# Editing an antibody against Cerberus

The target was the CTCK domain of Cerberus from Xenopus tropicalis.

Target sequence: CKTLPFTQNIVHENCDRMVIQNNLCFGKCISLHVPNQQDRRNTCAHCLPSKFTLNHLALNCTGSNNVVKVVMMVEECACEAHKNN

Starting antibody Fv, numbered sequentially along each chain: VH: QVQLVQSGAEVKKPGSSVKVSCKASGGTISNSTISWVRQAPGQGLEWMGWILVKLGPVNYAQKFQGRVIITADESSNTAYMELNSLKSEDTAVYYCAKVRVTNPTPNTWELRTNDDIWGQGTMVTVSS VL: DIVLTQTPLSLPVSLGDQASISCRSSQSLPPLLAELLTHWYLQKPGQSPKLLIYKLSNRASGVPDRFSGSGSGTDFTLKISRVEAEDLGVYFCSQYSKKPHITFGAGTKLELK

Modelled complex:
């Protein structure tokens, strides 16, 4: 389970597109099922961000409707339990 | 209208911990950031940290890193701030503040900074 | 971290006066981002802070048009054209950092002479 660099498009209706460099999470994780145990030990692990920062980005938009976005900048990935929602 | 209702005033001894709750009514915390801000008597506002509820990323102010734990429970529509190893200097009113976010694309959020809502505050007194 | 310096810390006024409060940021942000991340709050005695001005110059819902915000670069100003009794209290400027930490100024107490 590791980071993989990618180019991310930040899009908002009626705003200029912004292109940033980010990481996604990639790799194998283990599913664990322990019979007759609490349900929190029976999980399907996913490769998810384990260390990240949040950055503010300003998008230039038509009219005076400029927006600020918070973007997750992924730094590290790890196998974590995933909620089925 | 959305309201934030915080838990009641607490008196604590030095070295103990406090956990303040912040429950939303008339709206959800799920598409929100929740900040915790404190104000010592006669002093200004001091930001402690922020949680982006849906995804769980938490940013702590450097001063509180390692002492504060900010969490949220979407099922009870409640955010929490726990402050450990209390000292007399931690005597303050603790506020939660909510800002709505919208998420038109994965891992990006528009902050709706015009939709800022504050709780009533929780007085925490730390004395021996 | 960011430091927001408010001046003055105390501003005695008479009702009907014009008032001006200054906020300077130690952070240099790109102009659009500085605009979008700069806010003002009013805290009346015994109350929680309330959003007054968001994104530099936009009045929050229910805020009278006698309040205006302006600025550029690292210097921001809140003006009240005619002070009323309900305007008394402590004014805080606020700014987010690039990595979304939030900072408040020390506050400016608007009070009667």
């Amino acid at each position: 389970c590791k980071t993989l660099p990618f180019t991310q498009n930040i899009v908002h209706e009626n705003c200029d597109r912004m292109v940033i460099q980010n990481n996604l999470c990639f790799g194998k994780c283990i599913s664990l099922h322990v019979p007759n145990q609490q349900d929190r030990r029976n999980t399907c692990a996913h490769c998810l961000p384990s260390k990240f920062t949040l950055n503010h980005l300003a998008l230039n938009c038509t009219g005076s409707n400029n927006v600020v976005k918070v973007v997750m900048m992924v730094e590290e990935c790890a196998c974590e339990a995933h909620k089925n929602n | 209208q959305v309201q934030l209702v915080q838990s009641g005033a607490e008196v604590k001894k030095p070295g103990s911990s406090v956990k303040v709750s912040c429950k939303a009514s008339g709206g959800t915390i799920s598409n929100s950031t929740i900040s915790w801000v404190r104000q010592a008597p006669g002093q200004g506002l001091e930001w402690m940290g922020w949680i982006l509820v849906k995804l769980g990323p938490v940013n702590y102010a450097q001063k509180f890193q390692g002492r504060v734990i900010i969490t949220a429970d979407e099922s009870s529509n409640t955010a929490y701030m726990e402050l450990n190893s209390l000292k007399s200097e931690d005597t303050a009113v603790y506020y939660c503040a909510k800002v709505r976010v919208t998420n038109p694309t994965p891992n990006t959020w528009e902050l709706r900074t015009n939709d800022d809502i504050w709780g009533q505050g929780t007085m925490v007194t730390v004395s021996s | 971290d960011i430091v927001l310096t408010q001046t003055p810390l105390s501003l005695p006024v008479s009702l009907g006066d014009q008032a001006s409060i200054s906020c300077r940021s130690s952070q240099s942000l790109p102009p659009l981002l500085a605009e979008l991340l700069t806010h003002w709050y009013l805290q009346k005695p015994g109350q929680s802070p309330k959003l007054l001005i968001y994104k530099l110059s936009n009045r929050a819902s229910g805020v009278p048009d006698r309040f205006s915000g302006s600025g550029s670069g690292t210097d921001f100003t809140l003006k009240i054209s005619r002070v009323e009794a309900e305007d008394l209290g402590v004014y805080f400027c606020s700014q987010y950092s690039k990595k979304p930490h939030i900072t408040f100024g020390a506050g400016t107490k608007l009070e009667l002479k």

Every structure and every change in binding you will meet here was computed, not measured.

## The light chain around target H56

We began with VL L33E, in CDR-L1, where the leucine lay against target H56 and A58. On a quick pass, it seemed neutral for predicted binding, and the starting design remained the current lead. Glutamate kept A58 but lost H56, as did VL P100, so those contacts looked dispensable.

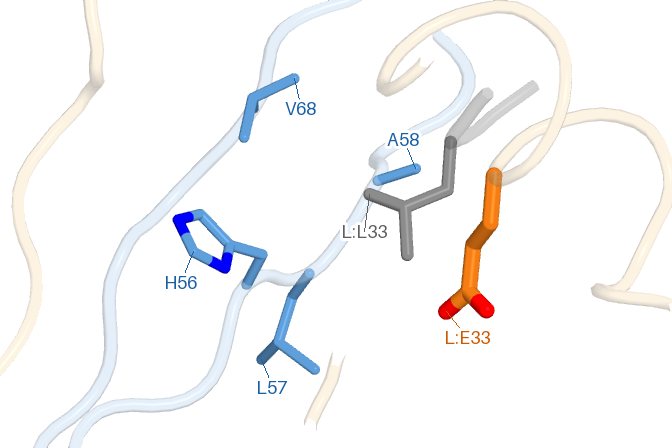
VL L33E near target H56, L57, A58 and V68, with the old side chain gray, the new one orange and the target blue. These views use one predicted model apiece and draw its polar contacts as dashes; the text counts only contacts that most of the models share.

Next came VL Y96F, in CDR-L3, whose tyrosine also rested on target H56. In terms of predicted binding, it was neither a gain nor a loss. Phenylalanine kept the contact, suggesting that the hydroxyl added little.

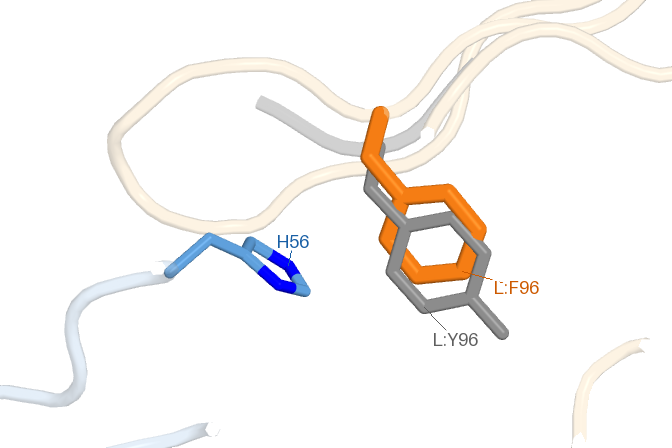
VL Y96F beside target H56.

## The CDR3 loops and the target's strands

VH W109M replaced a CDR-H3 tryptophan that covered target V70 and M72 and made a backbone hydrogen bond with V70. The prediction for this edit was unfavorable. The complex could not be modelled reliably; perhaps a flexible methionine was a poor substitute for a broad, rigid ring.

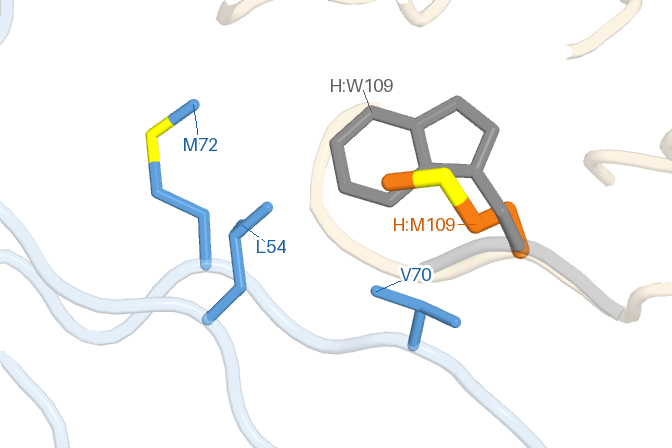
VH W109M near target L54, V70 and M72.

VL Y96W/P100Y enlarged two residues touching target H56, the proline also reaching L54. The takeaway was that predicted binding deteriorated. No dependable structure emerged. Crowding or the loss of proline's rigidity could have been responsible, but neither edit was tested alone.

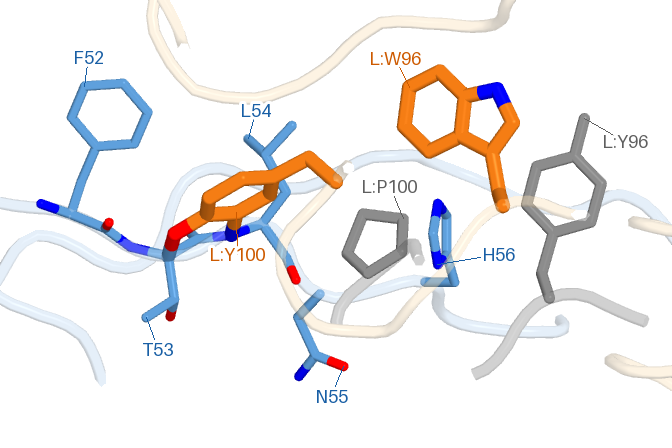
VL Y96W/P100Y near target F52, T53, L54, N55 and H56.

Then we had VL S97F, at a serine whose backbone hydrogen-bonded to target H56. The modelled hold on the target was neither tighter nor looser, so the starting design stayed. The bond survived, as one might expect when the main chain supplies it.

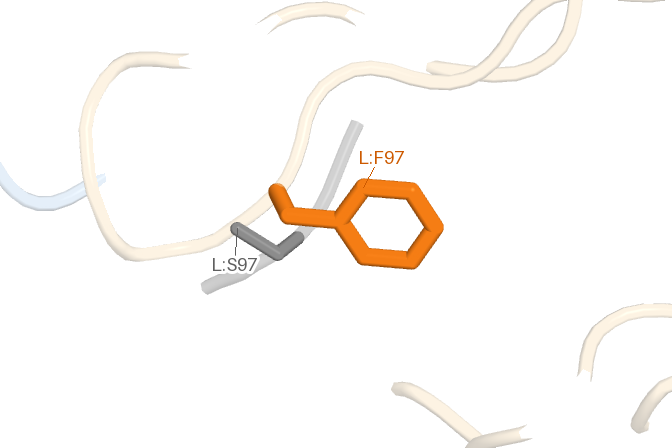
VL S97F, with no target residue close enough to be drawn.

VL K99R changed a lysine that only grazed target L54. It was likely an improvement, by the prediction, and became the current lead. Arginine merely brushed target F52 and T53, but the interface shifted: VH N59 met F52, and VH N107 and E110 hydrogen-bonded to target Q8 and H12. Some packing was lost, including VH W109 against M72. The benefit may therefore have been indirect.

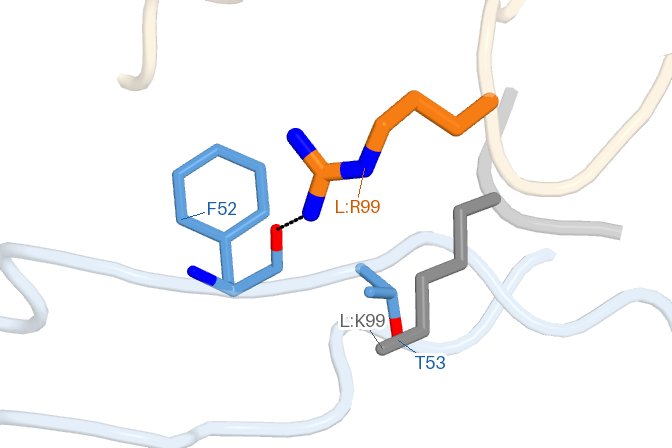
VL K99R near target F52 and T53, with the old binder laid onto the new pose.

## CDR-L1 and the neighbouring loops

On that lead, VL L37K put a charge where leucine had leaned on target H56. At first glance, this seemed to hurt modelled binding. Lysine still reached H56, so the contacts did not explain the decline, though burying a charge may have been costly.

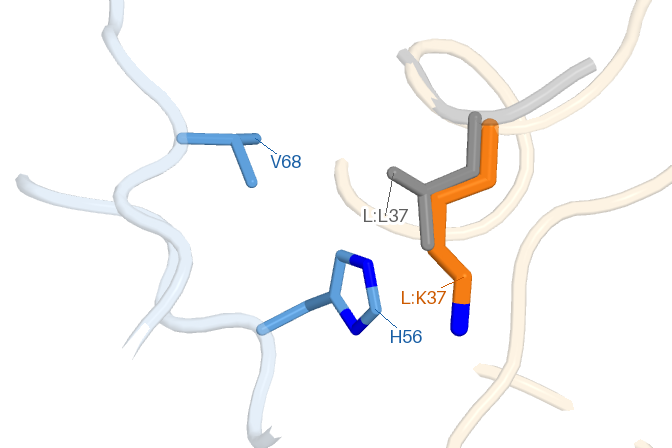
VL L37K near target H56 and V68.

In VL S97E/K98N, the serine had been skimming target L54 and H56, while the lysine lay against N55. For predicted binding, the pair was a step backward from the current lead. Both new residues hydrogen-bonded to H56 through their backbones, and CDR-H3 gained contacts, but VH N59 lost target F52 and VH N107 lost Q8. Apparently the new bonds did not compensate.

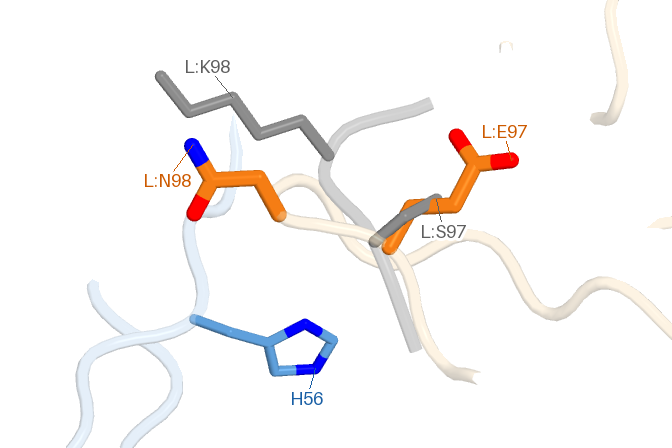
VL S97E/K98N near target H56, with the old binder laid onto the new pose.

VH L111S/VL L36R removed leucines that sat against target V70 and V68, respectively. The computed verdict was strongly unfavorable. There was no trustworthy model to inspect. Both edits put polar groups opposite valines, a plausible mismatch, though we could not divide the blame.

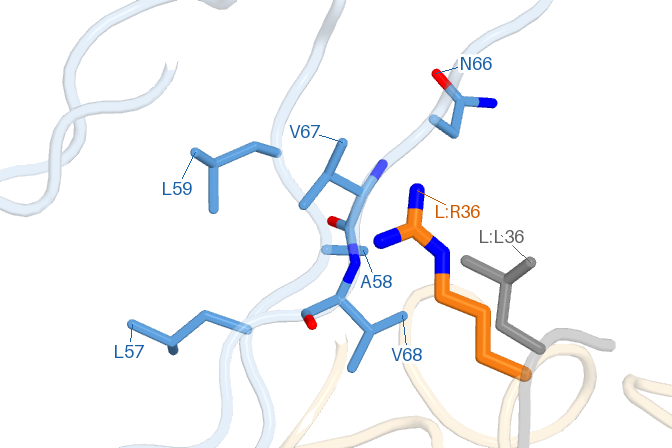
VL L36R near target L57, A58, L59, N66, V67 and V68, with the variant laid onto the earlier design's pose.

## The heavy chain along target F52, L54 and V70

VH W109T returned to the tryptophan, which now spanned target L54 and V70 and retained its backbone bond to V70. Here the message was that predicted binding deteriorated sharply. No reliable arrangement was found. Taken with methionine, the smaller threonine suggested that this hydrophobic patch needed a large side chain.

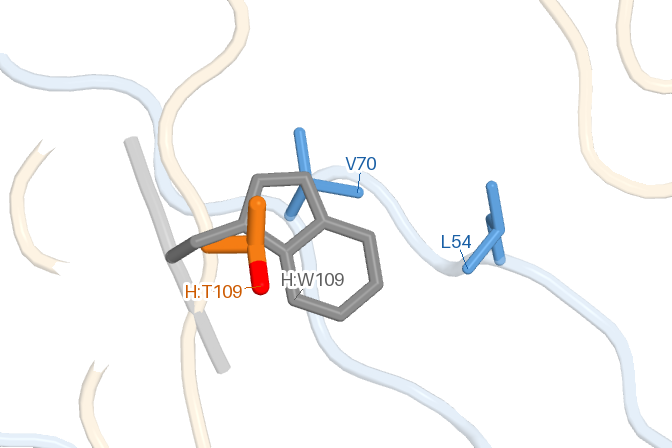
VH W109T near target L54 and V70.

VH P57A/VL L33I altered a CDR-H2 proline touching target M72 and the leucine beside H56 and A58. The predicted grip became much looser, and the binder's placement uncertain. Since VL position 33 had earlier tolerated glutamate, one might suspect the lost proline, but isoleucine's branching could also have mattered.

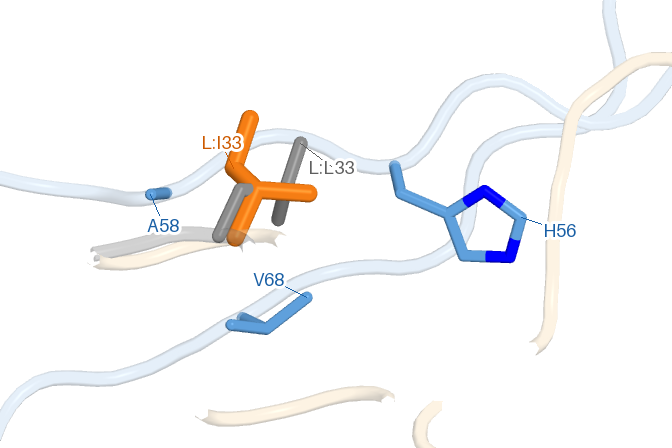
VL L33I near target H56, A58 and V68.

With VH N59R/VL R99L, we changed an asparagine resting on target F52 and the arginine that brushed F52 and T53. The model called this a likely setback. VH R59 kept F52 and hydrogen-bonded to its backbone, while VL L99 lay along target L54, N55 and H56. However, VH E110 lost target H12 and K69, and VH P57 lost M72, which may have outweighed the local gains.

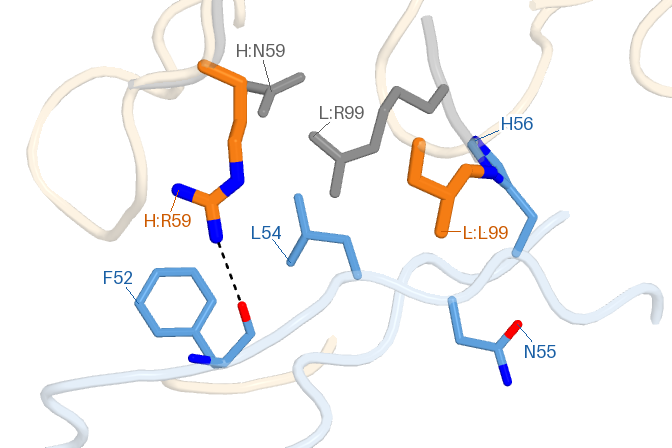
VH N59R/VL R99L near target F52, L54, N55 and H56, with the old binder laid onto the new pose.

## CDR-L3 beside target T53 to N55

VL K98Y placed a ring where lysine had met target N55. A quick look suggested harm to predicted binding. Tyrosine made only glancing contact with N55 and H56. The light chain gained contacts elsewhere, but VH N59 and E110 lost theirs with target F52, H12 and K69, so the ring may have nudged the binder out of position.

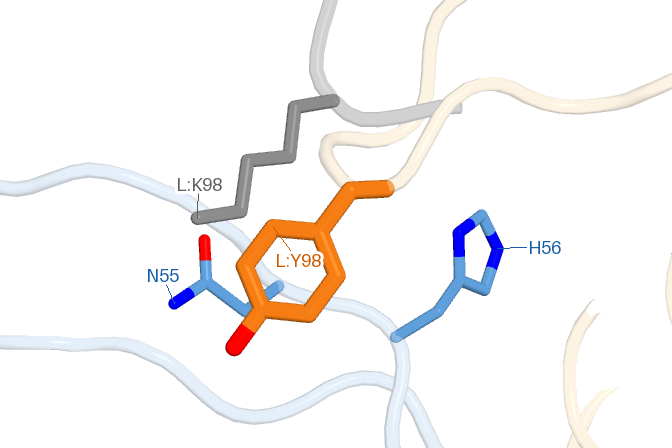
VL K98Y near target N55 and H56, with the old binder laid onto the new pose.

VH T113Y/VL K98Q changed that same lysine, along with a CDR-H3 threonine that had no consistent target contact. In predicted binding, this variant improved on the current lead, and both edits were carried forward. Glutamine lay against target T53 and hydrogen-bonded to it, while tyrosine just grazed V68. Glutamine may have combined reach and polarity in a way that asparagine and tyrosine had not at position 98, but its contribution was never isolated.

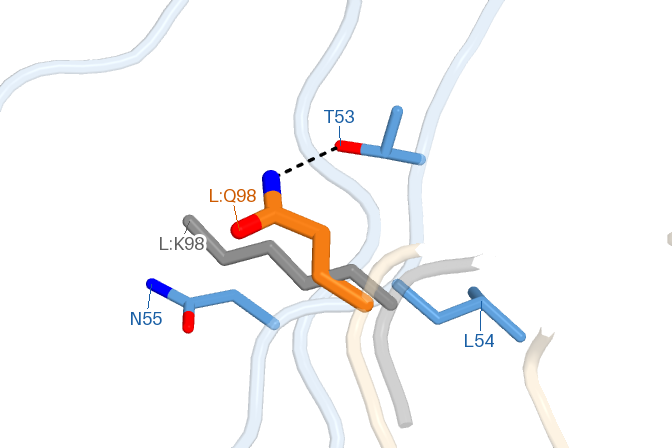
VL K98Q near target T53, L54 and N55.

## CDR-H2 and the edges of the interface

VH N59V/L111E replaced residues touching target F52 and V70, respectively. Against this target, the pair was computed to be unfavorable. Valine only brushed target L54, and glutamate only brushed H56 and V70. CDR-L1 gained contacts, but VH E110 again lost H12 and K69. As with serine earlier, a polar residue at VH position 111 may have suited V70 poorly, though both came with a second edit.

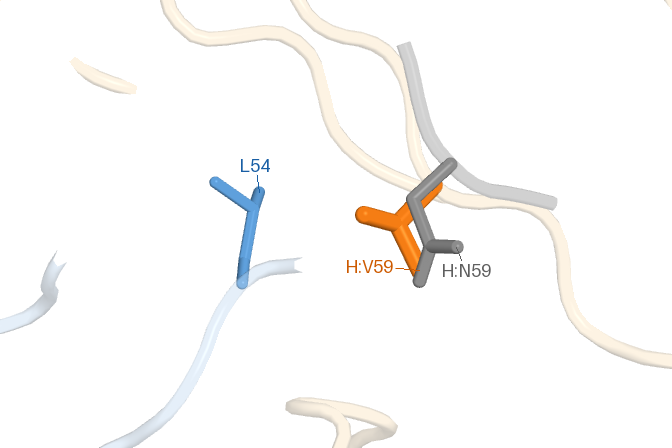
VH N59V near target L54, with the old binder laid onto the new pose.

In VH V58F/VL Y96R, the valine had scarcely reached target F52, and the tyrosine had rested on H56. The upshot was weaker predicted binding. Phenylalanine met target L54, arginine kept H56, and VH L55 settled against F52, L54 and M72. Meanwhile VH P57, N59 and N107 lost M72, F52 and Q8, respectively, suggesting an unprofitable rearrangement.

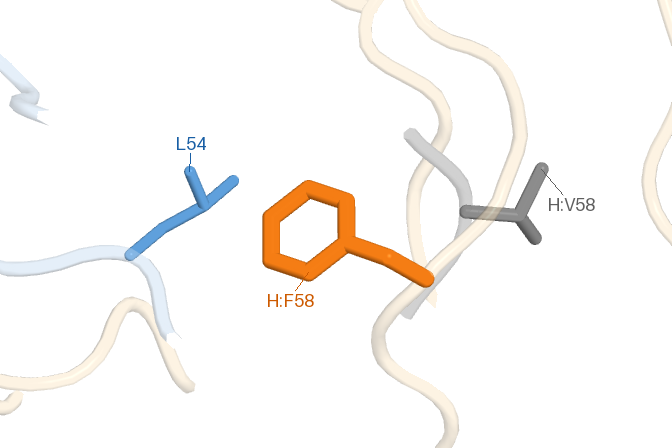
VH V58F near target L54, with the old binder laid onto the new pose.

VL L56A trimmed a CDR-L2 leucine that had no lasting contact with the target. The modelled hold grew tighter, and this variant became the current lead. Alanine made no steady contact either, although VL S97 regained its backbone bond to target H56 and VL L32 lost A58. The contacts offered no clear explanation; neighbouring loops may have settled differently.

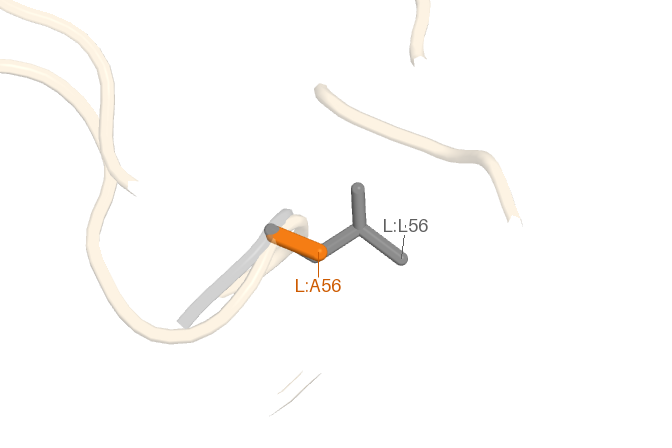
VL L56A, with no target residue close enough to be drawn.

VL L32I/S97Y changed a leucine touching target N66 and the serine whose backbone bonded to H56. This was predicted to be a major setback, and the current lead stood. No credible complex was obtained. Phenylalanine had been tolerated at VL position 97, which cast some suspicion on the isoleucine, but that was on an earlier design and without tyrosine's hydroxyl.

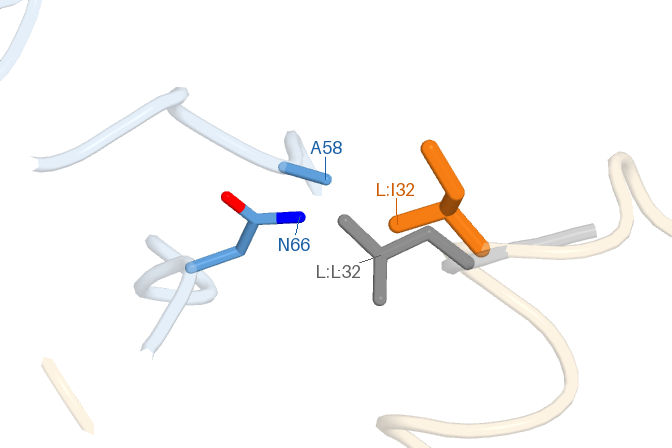
VL L32I near target A58 and N66.

## What the target asked of a binder

The best design carried VH T113Y and VL L56A/K98Q/K99R. Its predicted binding was far better than that of the starting design, with moderate confidence in the modelled interface.

Final sequence: VH: QVQLVQSGAEVKKPGSSVKVSCKASGGTISNSTISWVRQAPGQGLEWMGWILVKLGPVNYAQKFQGRVIITADESSNTAYMELNSLKSEDTAVYYCAKVRVTNPTPNTWELRYNDDIWGQGTMVTVSS VL: DIVLTQTPLSLPVSLGDQASISCRSSQSLPPLLAELLTHWYLQKPGQSPKLLIYKASNRASGVPDRFSGSGSGTDFTLKISRVEAEDLGVYFCSQYSQRPHITFGAGTKLELK

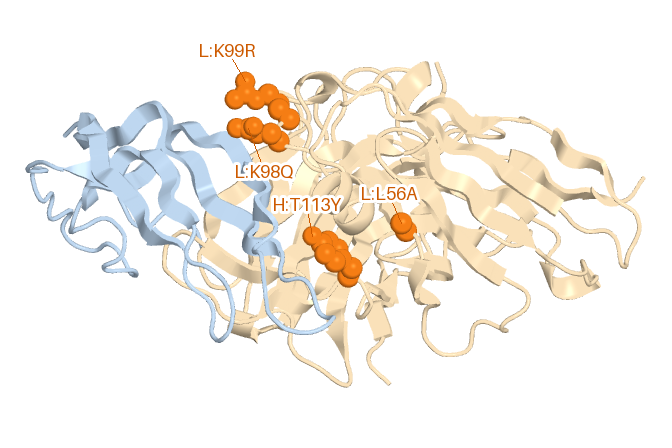
The final complex, with the target pale blue, the binder pale orange and side chains that differ from the start shown as orange spheres.

The predictions favored a hydrophobic center. The clearest case was VH W109, a large aromatic residue over target L54 and V70, with a backbone bond to V70. Around it, they favored keeping VH L111 against V70, VH P57 against F52 and M72, and VL L32 and L36 near N66 and V68, although that evidence came from paired edits. Beside target H56, leucine was preferred to lysine at VL position 37, and either tyrosine or phenylalanine served at VL position 96.

At the rim, the favored design used polar side chains with specific partners. VH N107 hydrogen-bonded to target Q8, VH E110 to H12, and VL Q98 to T53, while VH N59 lay against F52. In the final model, VH E110 and VL R99 also formed salt bridges with target K69 and E75, respectively. Away from the contacts, alanine was preferred to leucine at VL position 56.

The predictions argued against shrinking VH W109, putting polar or charged groups in place of VH L111, VL L36 or VL L37, and gaining local contacts at the expense of those with target Q8, H12, F52 and K69.